# A Nanobody Against a Trp-Rich Protein: Substitutions at the Interface

The target is a TIGR02450 family Trp-rich protein from unclassified *Psychrosphaera*.

Target sequence: MTSNTTIPNKTASIETLSNVNGVGHCQYNAPKNQVSPKALLNSKWTKVHVTNKEKHFLVTSVTFDEWQNVVECKIEAVISNNEYLLDWRELKQADKWRLGWN

Starting nanobody sequence: QVQLVESGGGLVQAGGSLTLSCVASGRISILKEMGWFRQAPGKEREFVAAIGWSDGSTNYADSVKGRFTISRDDAKNTVYLQMNSLKPEETAVYYCAASLFRPIGPREDSYHYWGQGTQVTVSS

In silico complex, binder last:
Amino acid sequence: MTSNTTIPNKTASIETLSNVNGVGHCQYNAPKNQVSPKALLNSKWTKVHVTNKEKHFLVTSVTFDEWQNVVECKIEAVISNNEYLLDWRELKQADKWRLGWN
Amino acid sequence: QVQLVESGGGLVQAGGSLTLSCVASGRISILKEMGWFRQAPGKEREFVAAIGWSDGSTNYADSVKGRFTISRDDAKNTVYLQMNSLKPEETAVYYCAASLFRPIGPREDSYHYWGQGTQVTVSS
């Protein structure tokens, strides 16, 4: 069935996952979403694995410290208006989030 | 994948105290928050208190601040609600709930897992 496995679909870098752990924050993971802190506010997102029927989200608030690091990020589910605190760096994980409302 | 079981409900006189427990089991590593809701007869289920699973931060409904304390025991995967100075209007079924996120202004539909509830009756 899935025999040919190793070929596909993706850039060969797929085999790079997870093993490289001494390289600071820059891990050799699968491709990530490109997310800029300054572009977070009002950005639109789709959760890949939907829970509670909440699929589409909007970033409604971003708080920076004096060093311009993001210290708080709030997202709102479009359908329910529930708000959540999210570590903004989770938006970089393409297996959990996709940019835009898809 | 996550089960929640409450215990500790019962009958108590007004002004009395009661401690509720909620044990979480299953795939609990995915949880970000646990908390308590309550539902009095004829009313909608309302938020009581919540505690962050990893950071221990707490949040309370205004009506219970200063009288109720939420806490947890990581070794037992248990969350407690200590209720002091109970009032008759706090008679309700109390539900343990857990969320995969950290809700702001928690509402019923921001929690994914629920216990069966435990009755608390405060007699006047």
């Amino acid at each position: 069935m899935t025999s040919n496995t190793t070929i596909p679909n993706k850039t060969a870098s797929i085999e790079t996952l997870s093993n490289v752990n001494g390289v600071g924050h820059c891990q050799y993971n699968a491709p990530k979403n490109q997310v800029s802190p300054k572009a977070l506010l009002n950005s639109k997102w789709t959760k890949v694995h939907v829970t509670n029927k909440e699929k589409h989200f909007l970033v409604t608030s971003v708080t920076f410290d004096e060093w311009q690091n993001v210290v708080e990020c709030k997202i709102e589910a479009v359908i329910s208006n529930n708000e959540y605190l999210l570590d903004w760096r989770e938006l970089k994980q393409a297996d959990k989030w996709r940019l835009g409302w898809n | 994948q996550v089960q929640l079981v409450e215990s500790g409900g019962g009958l108590v006189q007004a002004g009395g105290s009661l401690t509720l427990s909620c044990v979480a089991s299953g795939r609990i590593s995915i949880l970000k928050e646990m908390g308590w809701f309550r539902q009095a007869p004829g009313k909608e289920r309302e938020f009581v208190a919540a505690i962050g699973w990893s950071d221990g931060s707490t949040n309370y409904a205004d009506s219970v601040k200063g009288r109720f304390t939420i806490s947890r025991d990581d070794a037992k995967n248990t969350v407690y609600l200590q209720m002091n100075s109970l009032k008759p209007e706090e008679t309700a079924v109390y539900y343990c709930a857990a969320s995969l996120f950290r809700p702001i202004g928690p509402r019923e539909d921001s929690y994914h897992y629920w216990g069966q509830g435990t009755q608390v009756t405060v007699s006047s």

Every structure and every outcome below is computed; none comes from a binding experiment.

## 1. Lys32 to His

The starting design is the first reference. Here, Lys32 to His in the binder's CDR1 is predicted to render it far less sticky toward the target. In the reference, Lys32 only grazes the target's Glu90. With His32 the model settles on no reliable placement, so the new contacts are unknown. One inference is charge: lysine is positive and suits an acidic neighbor, whereas histidine is mostly neutral. The reference stays as it was.

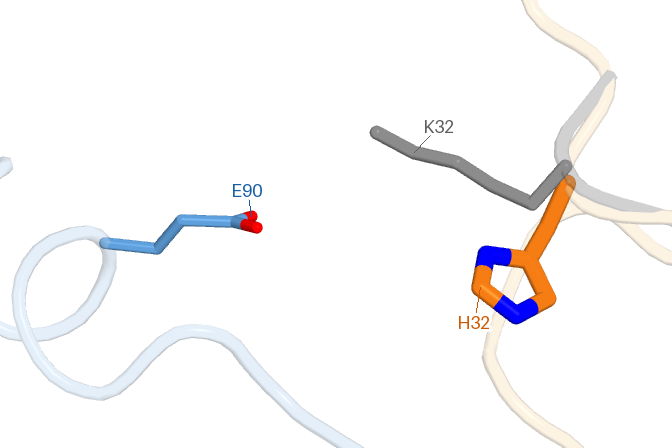
Lys32 to His, old side chain gray and new one orange, laid onto the earlier pose near the target's Glu90 in blue. The close-ups each come from a single predicted structure, whose polar contacts are dashed; a bond that most other predictions lack is treated as absent in the text.

## 2. Phe101 to Met with Tyr111 to Asn

Both substitutions lie in CDR3, the loop that holds most of the interface. In this double variant, the binder's predicted hold on the target is much weaker. In the reference, Phe101 rests against the target's Lys47 and Tyr84, while Tyr111 makes slight contact with Asn52. The candidate has no dependable modelled pose, so its contacts cannot say which substitution does the harm. It is set aside.

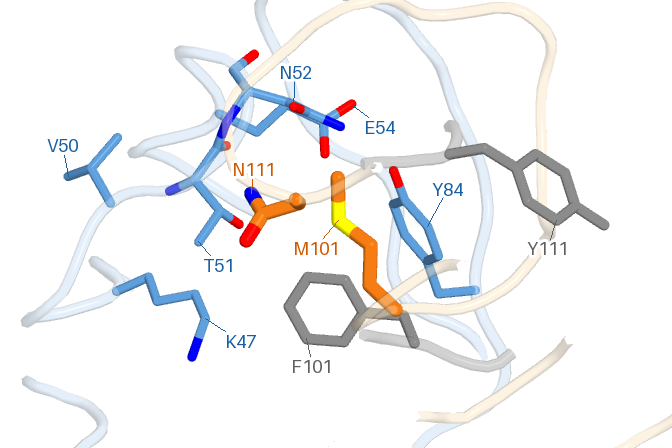
Phe101 to Met and Tyr111 to Asn, laid onto the earlier pose, with target residues including Lys47, Asn52 and Tyr84.

## 3. Phe101 to Met

Change: Phe101 to Met, alone. Predicted verdict: strongly stabilizing for binding. Phe101 touches the target's Lys47 and Tyr84; Met101 instead lies against Phe57, Tyr84 and Trp97. Methionine is nonpolar and flexible, which probably suits this aromatic cluster. The result also recasts the previous trial: Met101 is not harmful by itself, so suspicion falls on Asn111, at least in that pairing. Met101 is carried forward in the new reference.

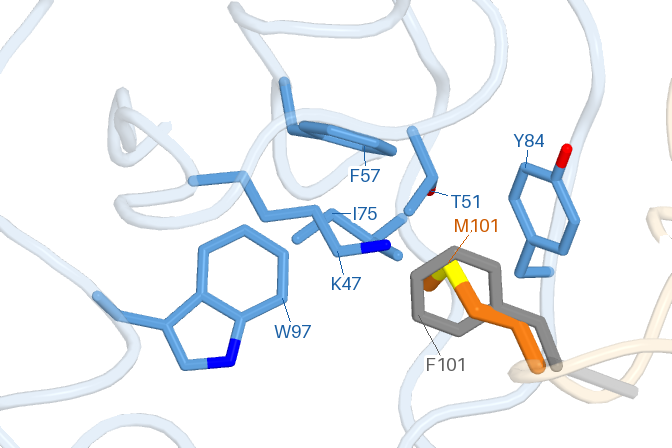
Phe101 to Met, with target residues including Phe57, Tyr84 and Trp97.

## 4. Leu100 to Tyr with Arg102 to Tyr

Regarding the target, this double candidate is predicted to be a far worse binder than the reference. Leu100 has only a light touch on the target's Thr51. Arg102 does more: its backbone hydrogen-bonds with the backbone of Leu85, and it lies against that residue. No trustworthy pose emerges with the two tyrosines, so the contacts neither explain the loss nor divide the blame. The reference is unchanged.

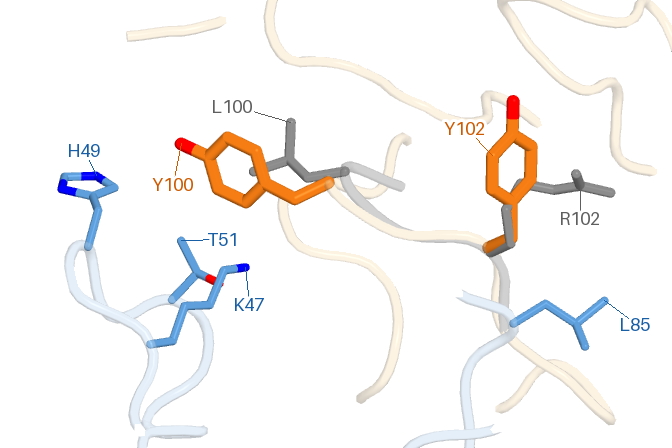
Leu100 to Tyr and Arg102 to Tyr, with target residues including Lys47, Thr51 and Leu85.

## 5. Met101 to Phe with Asp109 to Ser

It seems, by prediction, that this candidate binds the target less strongly than the reference. Phe101 returns and touches the target's Lys47, Phe57, Tyr84 and Trp97, a longer list than Met101 has. Ser109 keeps Asp109's hydrogen bonds to Asn52 and Asn82. More contact therefore does not mean a better prediction. Trial 3 already favors Met over Phe at 101, so that reversal may account for the loss; the share due to Ser109 is unresolved. Neither substitution is kept.

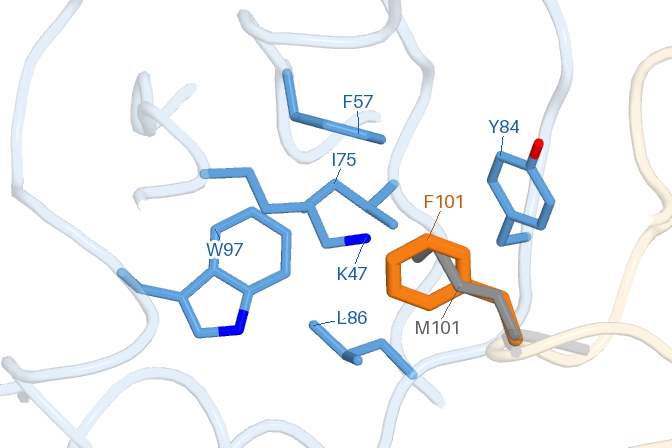
Met101 to Phe, with target residues including Phe57, Tyr84 and Trp97.

## 6. Arg102 to Asp

Arg102 to Asp is predicted to render the binder far less sticky toward the target. Arg102 pairs backbone to backbone with the target's Leu85 and also rests on it. With Asp102 the modelled pose is not reliable, so the fate of that pairing is unknown. The swap replaces a long, positive side chain with a short, negative one, and either difference could matter. Arg102 stays.

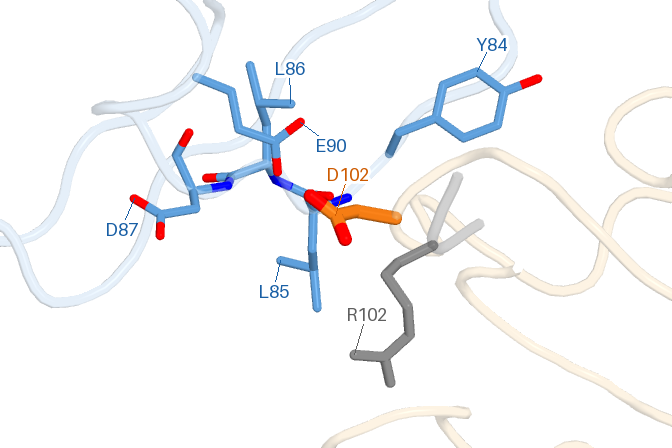
Arg102 to Asp, laid onto the earlier pose, with target residues including Tyr84, Leu85 and Glu90.

## 7. Arg102 to Lys

In the Arg102 to Lys variant, the binder's predicted hold on the target is weaker, though the drop is not among the large ones. Lys102 retains both the backbone pairing with the target's Leu85 and the contact against it. Positive charge is retained too, so charge alone does not secure what arginine offers. The listed contacts do not explain the loss. Arg102 remains in the reference.

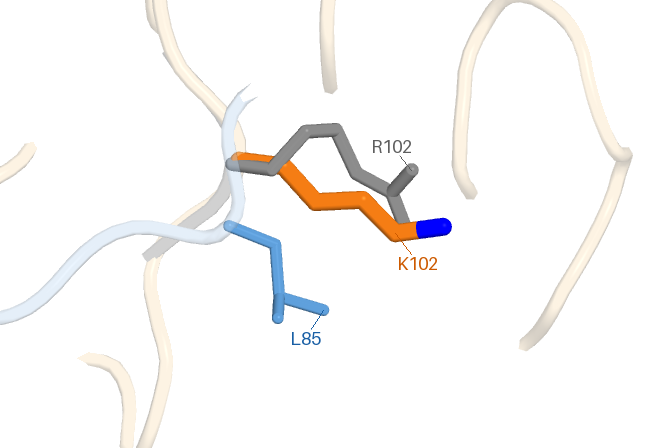
Arg102 to Lys beside the target's Leu85.

## 8. Arg102 to Ile

Change: Arg102 to Ile. Predicted verdict: destabilizing for binding, again without a collapse. Ile102 also preserves the backbone pairing with the target's Leu85 and the contact with it. A greasy side chain might be expected to suit leucine, yet the prediction gives it no advantage. As with lysine, the contacts leave the reason open. The reference does not change.

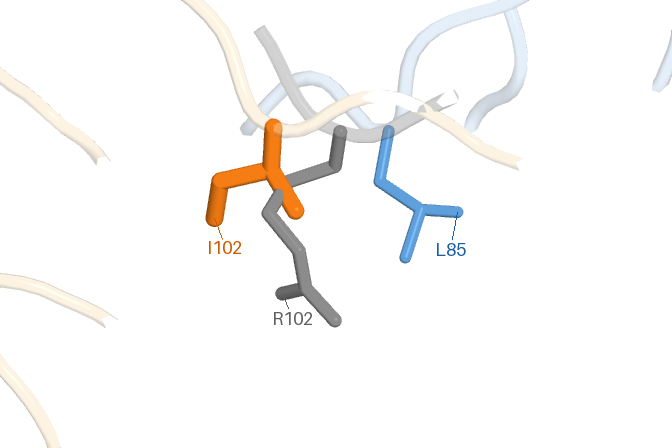
Arg102 to Ile beside the target's Leu85.

## 9. Pro103 to Leu

Regarding the target, the Pro103 to Leu candidate is predicted to be a far worse binder than the reference. Pro103 sits against the ring of the target's Tyr84. Leucine is also nonpolar, but the model finds no dependable pose for it, so there is no new contact to compare. The cause stays open, and Pro103 is retained.

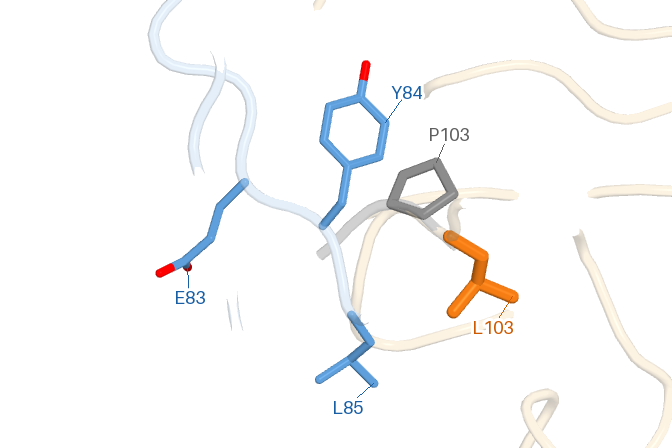
Pro103 to Leu, with the target's Glu83, Tyr84 and Leu85.

## 10. Leu100 to Asp

It seems, by prediction, that the Leu100 to Asp variant binds the target more strongly than the reference. Leu100 merely brushes the target's Thr51. Asp100 forms a salt bridge with Lys47 and a hydrogen bond to Thr51. Nearby, Ser110 exchanges its packing against Asn82 for a hydrogen bond to it. The likely reason is that an acidic side chain suits a lysine and a threonine better than a greasy one does. Asp100 joins Met101 in the new reference.

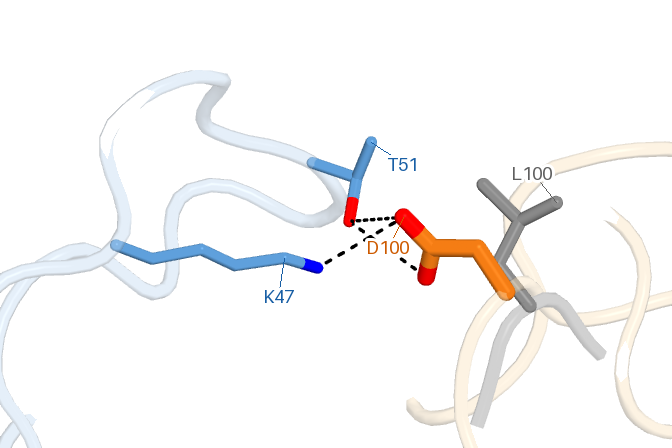
Leu100 to Asp, with the target's Lys47 and Thr51.

## 11. Pro103 to Leu, on the new reference

With Asp100 now in place, Pro103 to Leu is again predicted to render the binder far less sticky toward the target. This time the pose is modelled clearly, and Leu103 touches the target's Tyr84 just as Pro103 does. The contact survives while the prediction falls, so contact with Tyr84 is not the whole story. Pro103 stays.

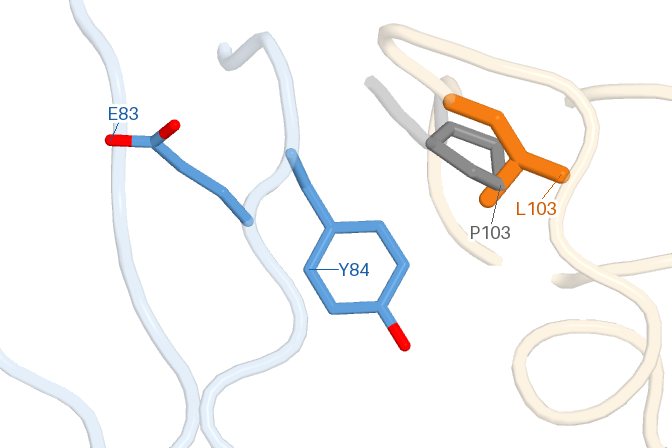
Pro103 to Leu, with the target's Glu83 and Tyr84.

## 12. Arg102 to Glu with Ser110 to Val

In this double variant, the binder's predicted hold on the target is much weaker. Glu102 keeps the backbone pairing and the contact with the target's Leu85. At 110, the reference serine hydrogen-bonds to Asn52 through its backbone, hydrogen-bonds to Asn82 and lies against Tyr84. Val110 only packs, against Asn82 and Tyr84. The lost hydrogen bonds are a plausible cause, but the reversed charge at 102 may contribute. Neither substitution is adopted.

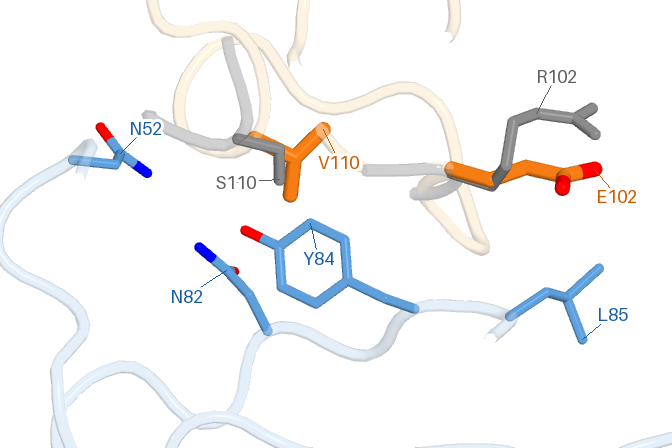
Arg102 to Glu and Ser110 to Val, with target residues including Asn52, Asn82 and Leu85.

## 13. Ser110 to Ile

Change: Ser110 to Ile, alone. Predicted verdict: strongly destabilizing for binding. Ile110 behaves like Val110, packing against the target's Asn82 and Tyr84 while the hydrogen bonds to Asn52 and Asn82 disappear. With nothing else altered, this substitution is costly by itself. A bulkier, nonpolar side chain probably serves the two asparagines poorly. Ser110 is retained.

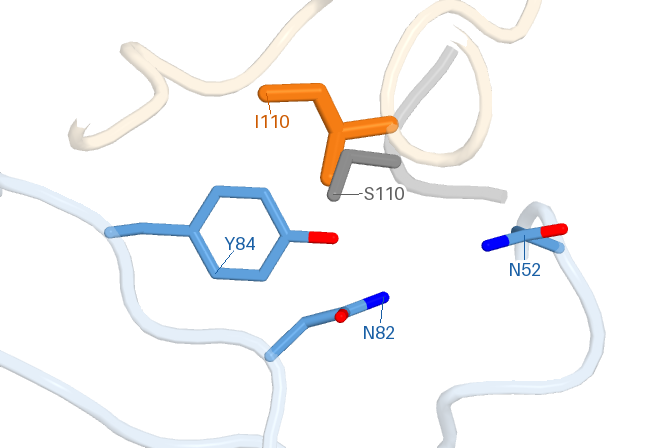
Ser110 to Ile, with the target's Asn52, Asn82 and Tyr84.

## 14. Arg102 to Tyr with Ser110 to Phe

Regarding the target, this double candidate is predicted to be a far worse binder than the reference. Tyr102 holds the contacts with the target's Leu85, but Phe110 packs on Asn82 and Tyr84 without serine's hydrogen bonds. The whole pose shifts: Asp100 loses its hydrogen bond to Thr51 and Pro103 leaves Tyr84, while His112 gains a hydrogen bond to Thr51. Phe110's bulk may drive the shift, though the pairing prevents a firm assignment. The reference stands.

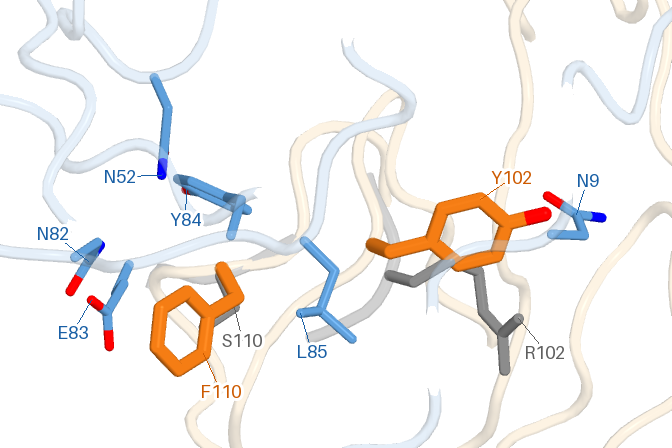
Arg102 to Tyr and Ser110 to Phe, the old binder laid onto the new pose, with target residues including Asn82, Tyr84 and Leu85.

## 15. Tyr111 to Pro

It seems, by prediction, that the Tyr111 to Pro variant binds the target far less strongly than the reference. Residue 111 itself changes little, making slight contact with the target's Asn52 either way. The losses are at its neighbors: Asp100 drops its hydrogen bond to Thr51, and Asp109 and Ser110 drop theirs to Asn82. Proline's rigidity may disturb the loop. Tyr111 stays.

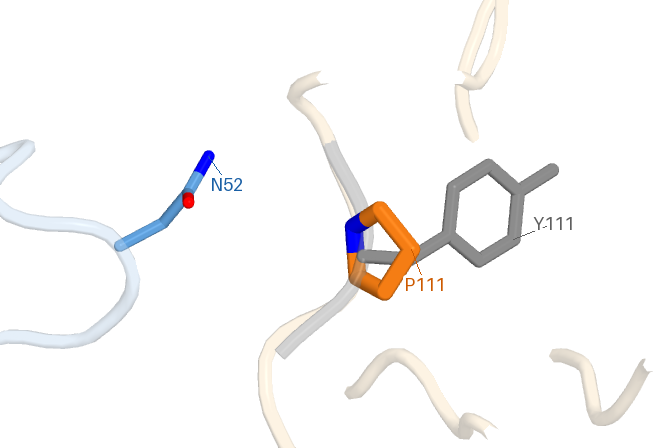
Tyr111 to Pro beside the target's Asn52.

## 16. Ile104 to Gln with Asp109 to Tyr

This pair is predicted to render the binder far less sticky toward the target. Ile104 nestles among the target's Lys74, Glu83, Tyr84 and Leu85 and pairs backbone to backbone with Glu83. Asp109 hydrogen-bonds to Asn52 through its backbone and also to Asn82. The candidate yields no reliable pose. Polar glutamine may fit Ile104's site poorly, and tyrosine is much larger than aspartate, but the effects cannot be separated. Neither is kept.

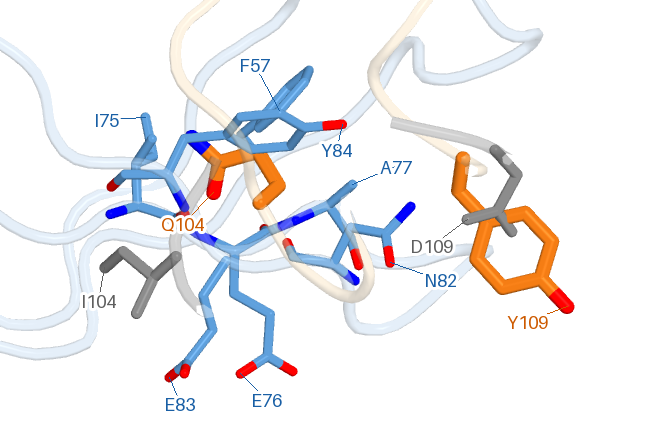
Ile104 to Gln and Asp109 to Tyr, laid onto the earlier pose, with target residues including Asn82, Glu83 and Tyr84.

## 17. Asp109 to Phe with His112 to Lys

In this double variant, the binder's predicted hold on the target is much weaker. Asp109 has the hydrogen bonds just described, and His112 rests on the target's Thr51 and hydrogen-bonds to Asn52. No trustworthy pose is found for the candidate. Phenylalanine cannot replace aspartate's polar side chain, a possible reason, but Lys112 may share the blame. The reference is unchanged.

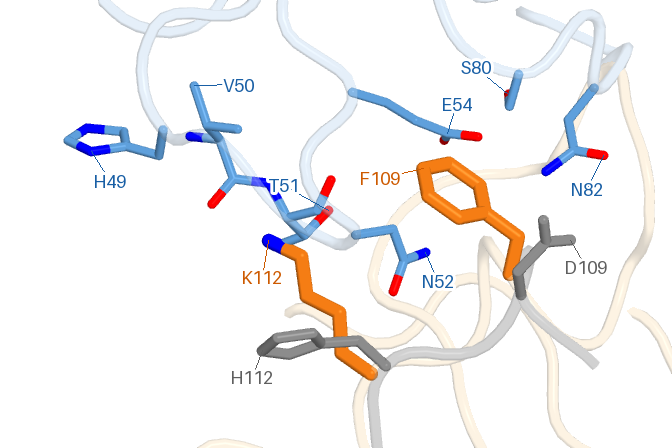
Asp109 to Phe and His112 to Lys, laid onto the earlier pose, with target residues including Thr51, Asn52 and Asn82.

## 18. Asp100 to Asn with Gly105 to Lys

Change: Asp100 to Asn and Gly105 to Lys. Predicted verdict: stabilizing for binding. Asn100 gives up the salt bridge but hydrogen-bonds to both Lys47 and Thr51 of the target. Lys105 comes lightly near Glu83, where glycine has no lasting contact; opposite charges may help. Tyr111 gains a backbone hydrogen bond to Asn52, and Ser110 returns from hydrogen bonding to packing at Asn82. The gain belongs to the pair, and both substitutions enter the new reference.

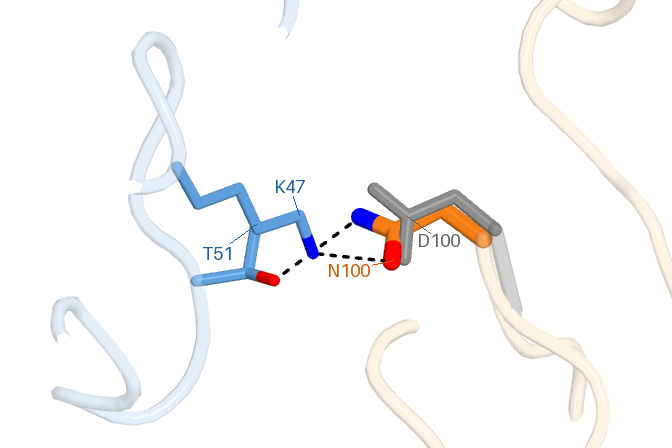
Asp100 to Asn, with the target's Lys47 and Thr51.

## 19. Arg107 to His with Ser110 to Asp

Regarding the target, this double candidate is predicted to be a far worse binder than the reference. Arg107 hydrogen-bonds to the target's Asn82; His107 finds no stable partner. Asp110 hydrogen-bonds to Asn82 but leaves Tyr84. Asp109 also loses its hydrogen bonds to Asn82, and Tyr111 its backbone bond to Asn52. Histidine's shorter reach may matter, but the two effects are not separated. The reference stays.

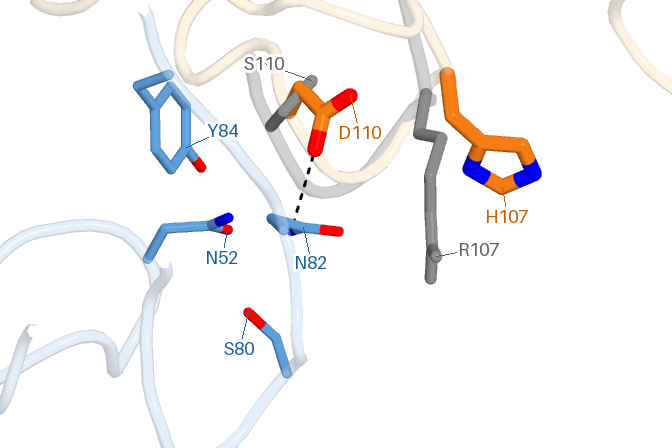
Arg107 to His and Ser110 to Asp, with the target's Asn52, Ser80, Asn82 and Tyr84.

## The overall best design

The best candidate is the reference from trial 18, carrying Leu100 to Asn, Phe101 to Met and Gly105 to Lys. It is predicted to bind far better than the starting design.

Final nanobody sequence: QVQLVESGGGLVQAGGSLTLSCVASGRISILKEMGWFRQAPGKEREFVAAIGWSDGSTNYADSVKGRFTISRDDAKNTVYLQMNSLKPEETAVYYCAASNMRPIKPREDSYHYWGQGTQVTVSS

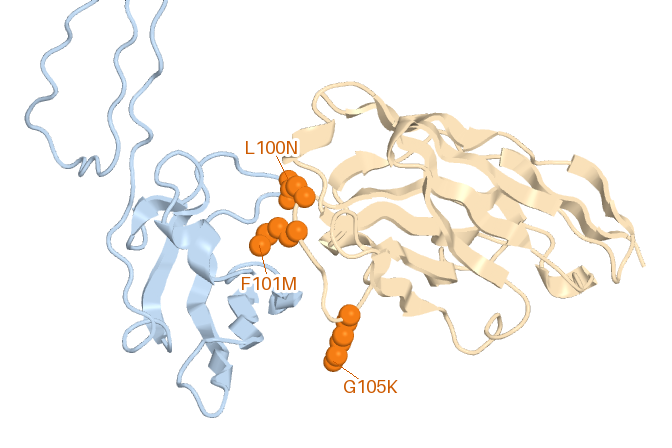
The whole final complex, target pale blue and binder pale orange, with the side chains that differ from the start as orange spheres.

## What this target wants from a binder

The predictions favor a CDR3 that matches each patch of the target in kind. At 101, flexible, nonpolar methionine suits the cluster of Phe57, Tyr84 and Trp97 better than phenylalanine. At 100, a small polar side chain facing Lys47 and Thr51 is preferred to leucine; whether Asn beats Asp is unsettled, because Lys105 arrives with it.

At 110, serine is favored beside Asn52, Asn82 and Tyr84. Isoleucine is costly alone, and valine, phenylalanine and aspartate all appear in losing pairs. At 103, keep proline: leucine fails twice, even with its contact to Tyr84 intact. At 102, keep arginine, since every replacement tried is predicted to be worse, for reasons the contacts do not reveal.

Tyr111 is best left alone, as proline there is costly and asparagine is suspect. Retaining Lys32 near Glu90 is also favored. Ile104, Arg107, Asp109 and His112 make useful-looking contacts, but their replacements were tested only in pairs, so caution there is sensible rather than proven. Above all, avoid bulky or greasy side chains where the asparagines offer hydrogen bonds, and do not take a preserved contact as a promise of preserved binding.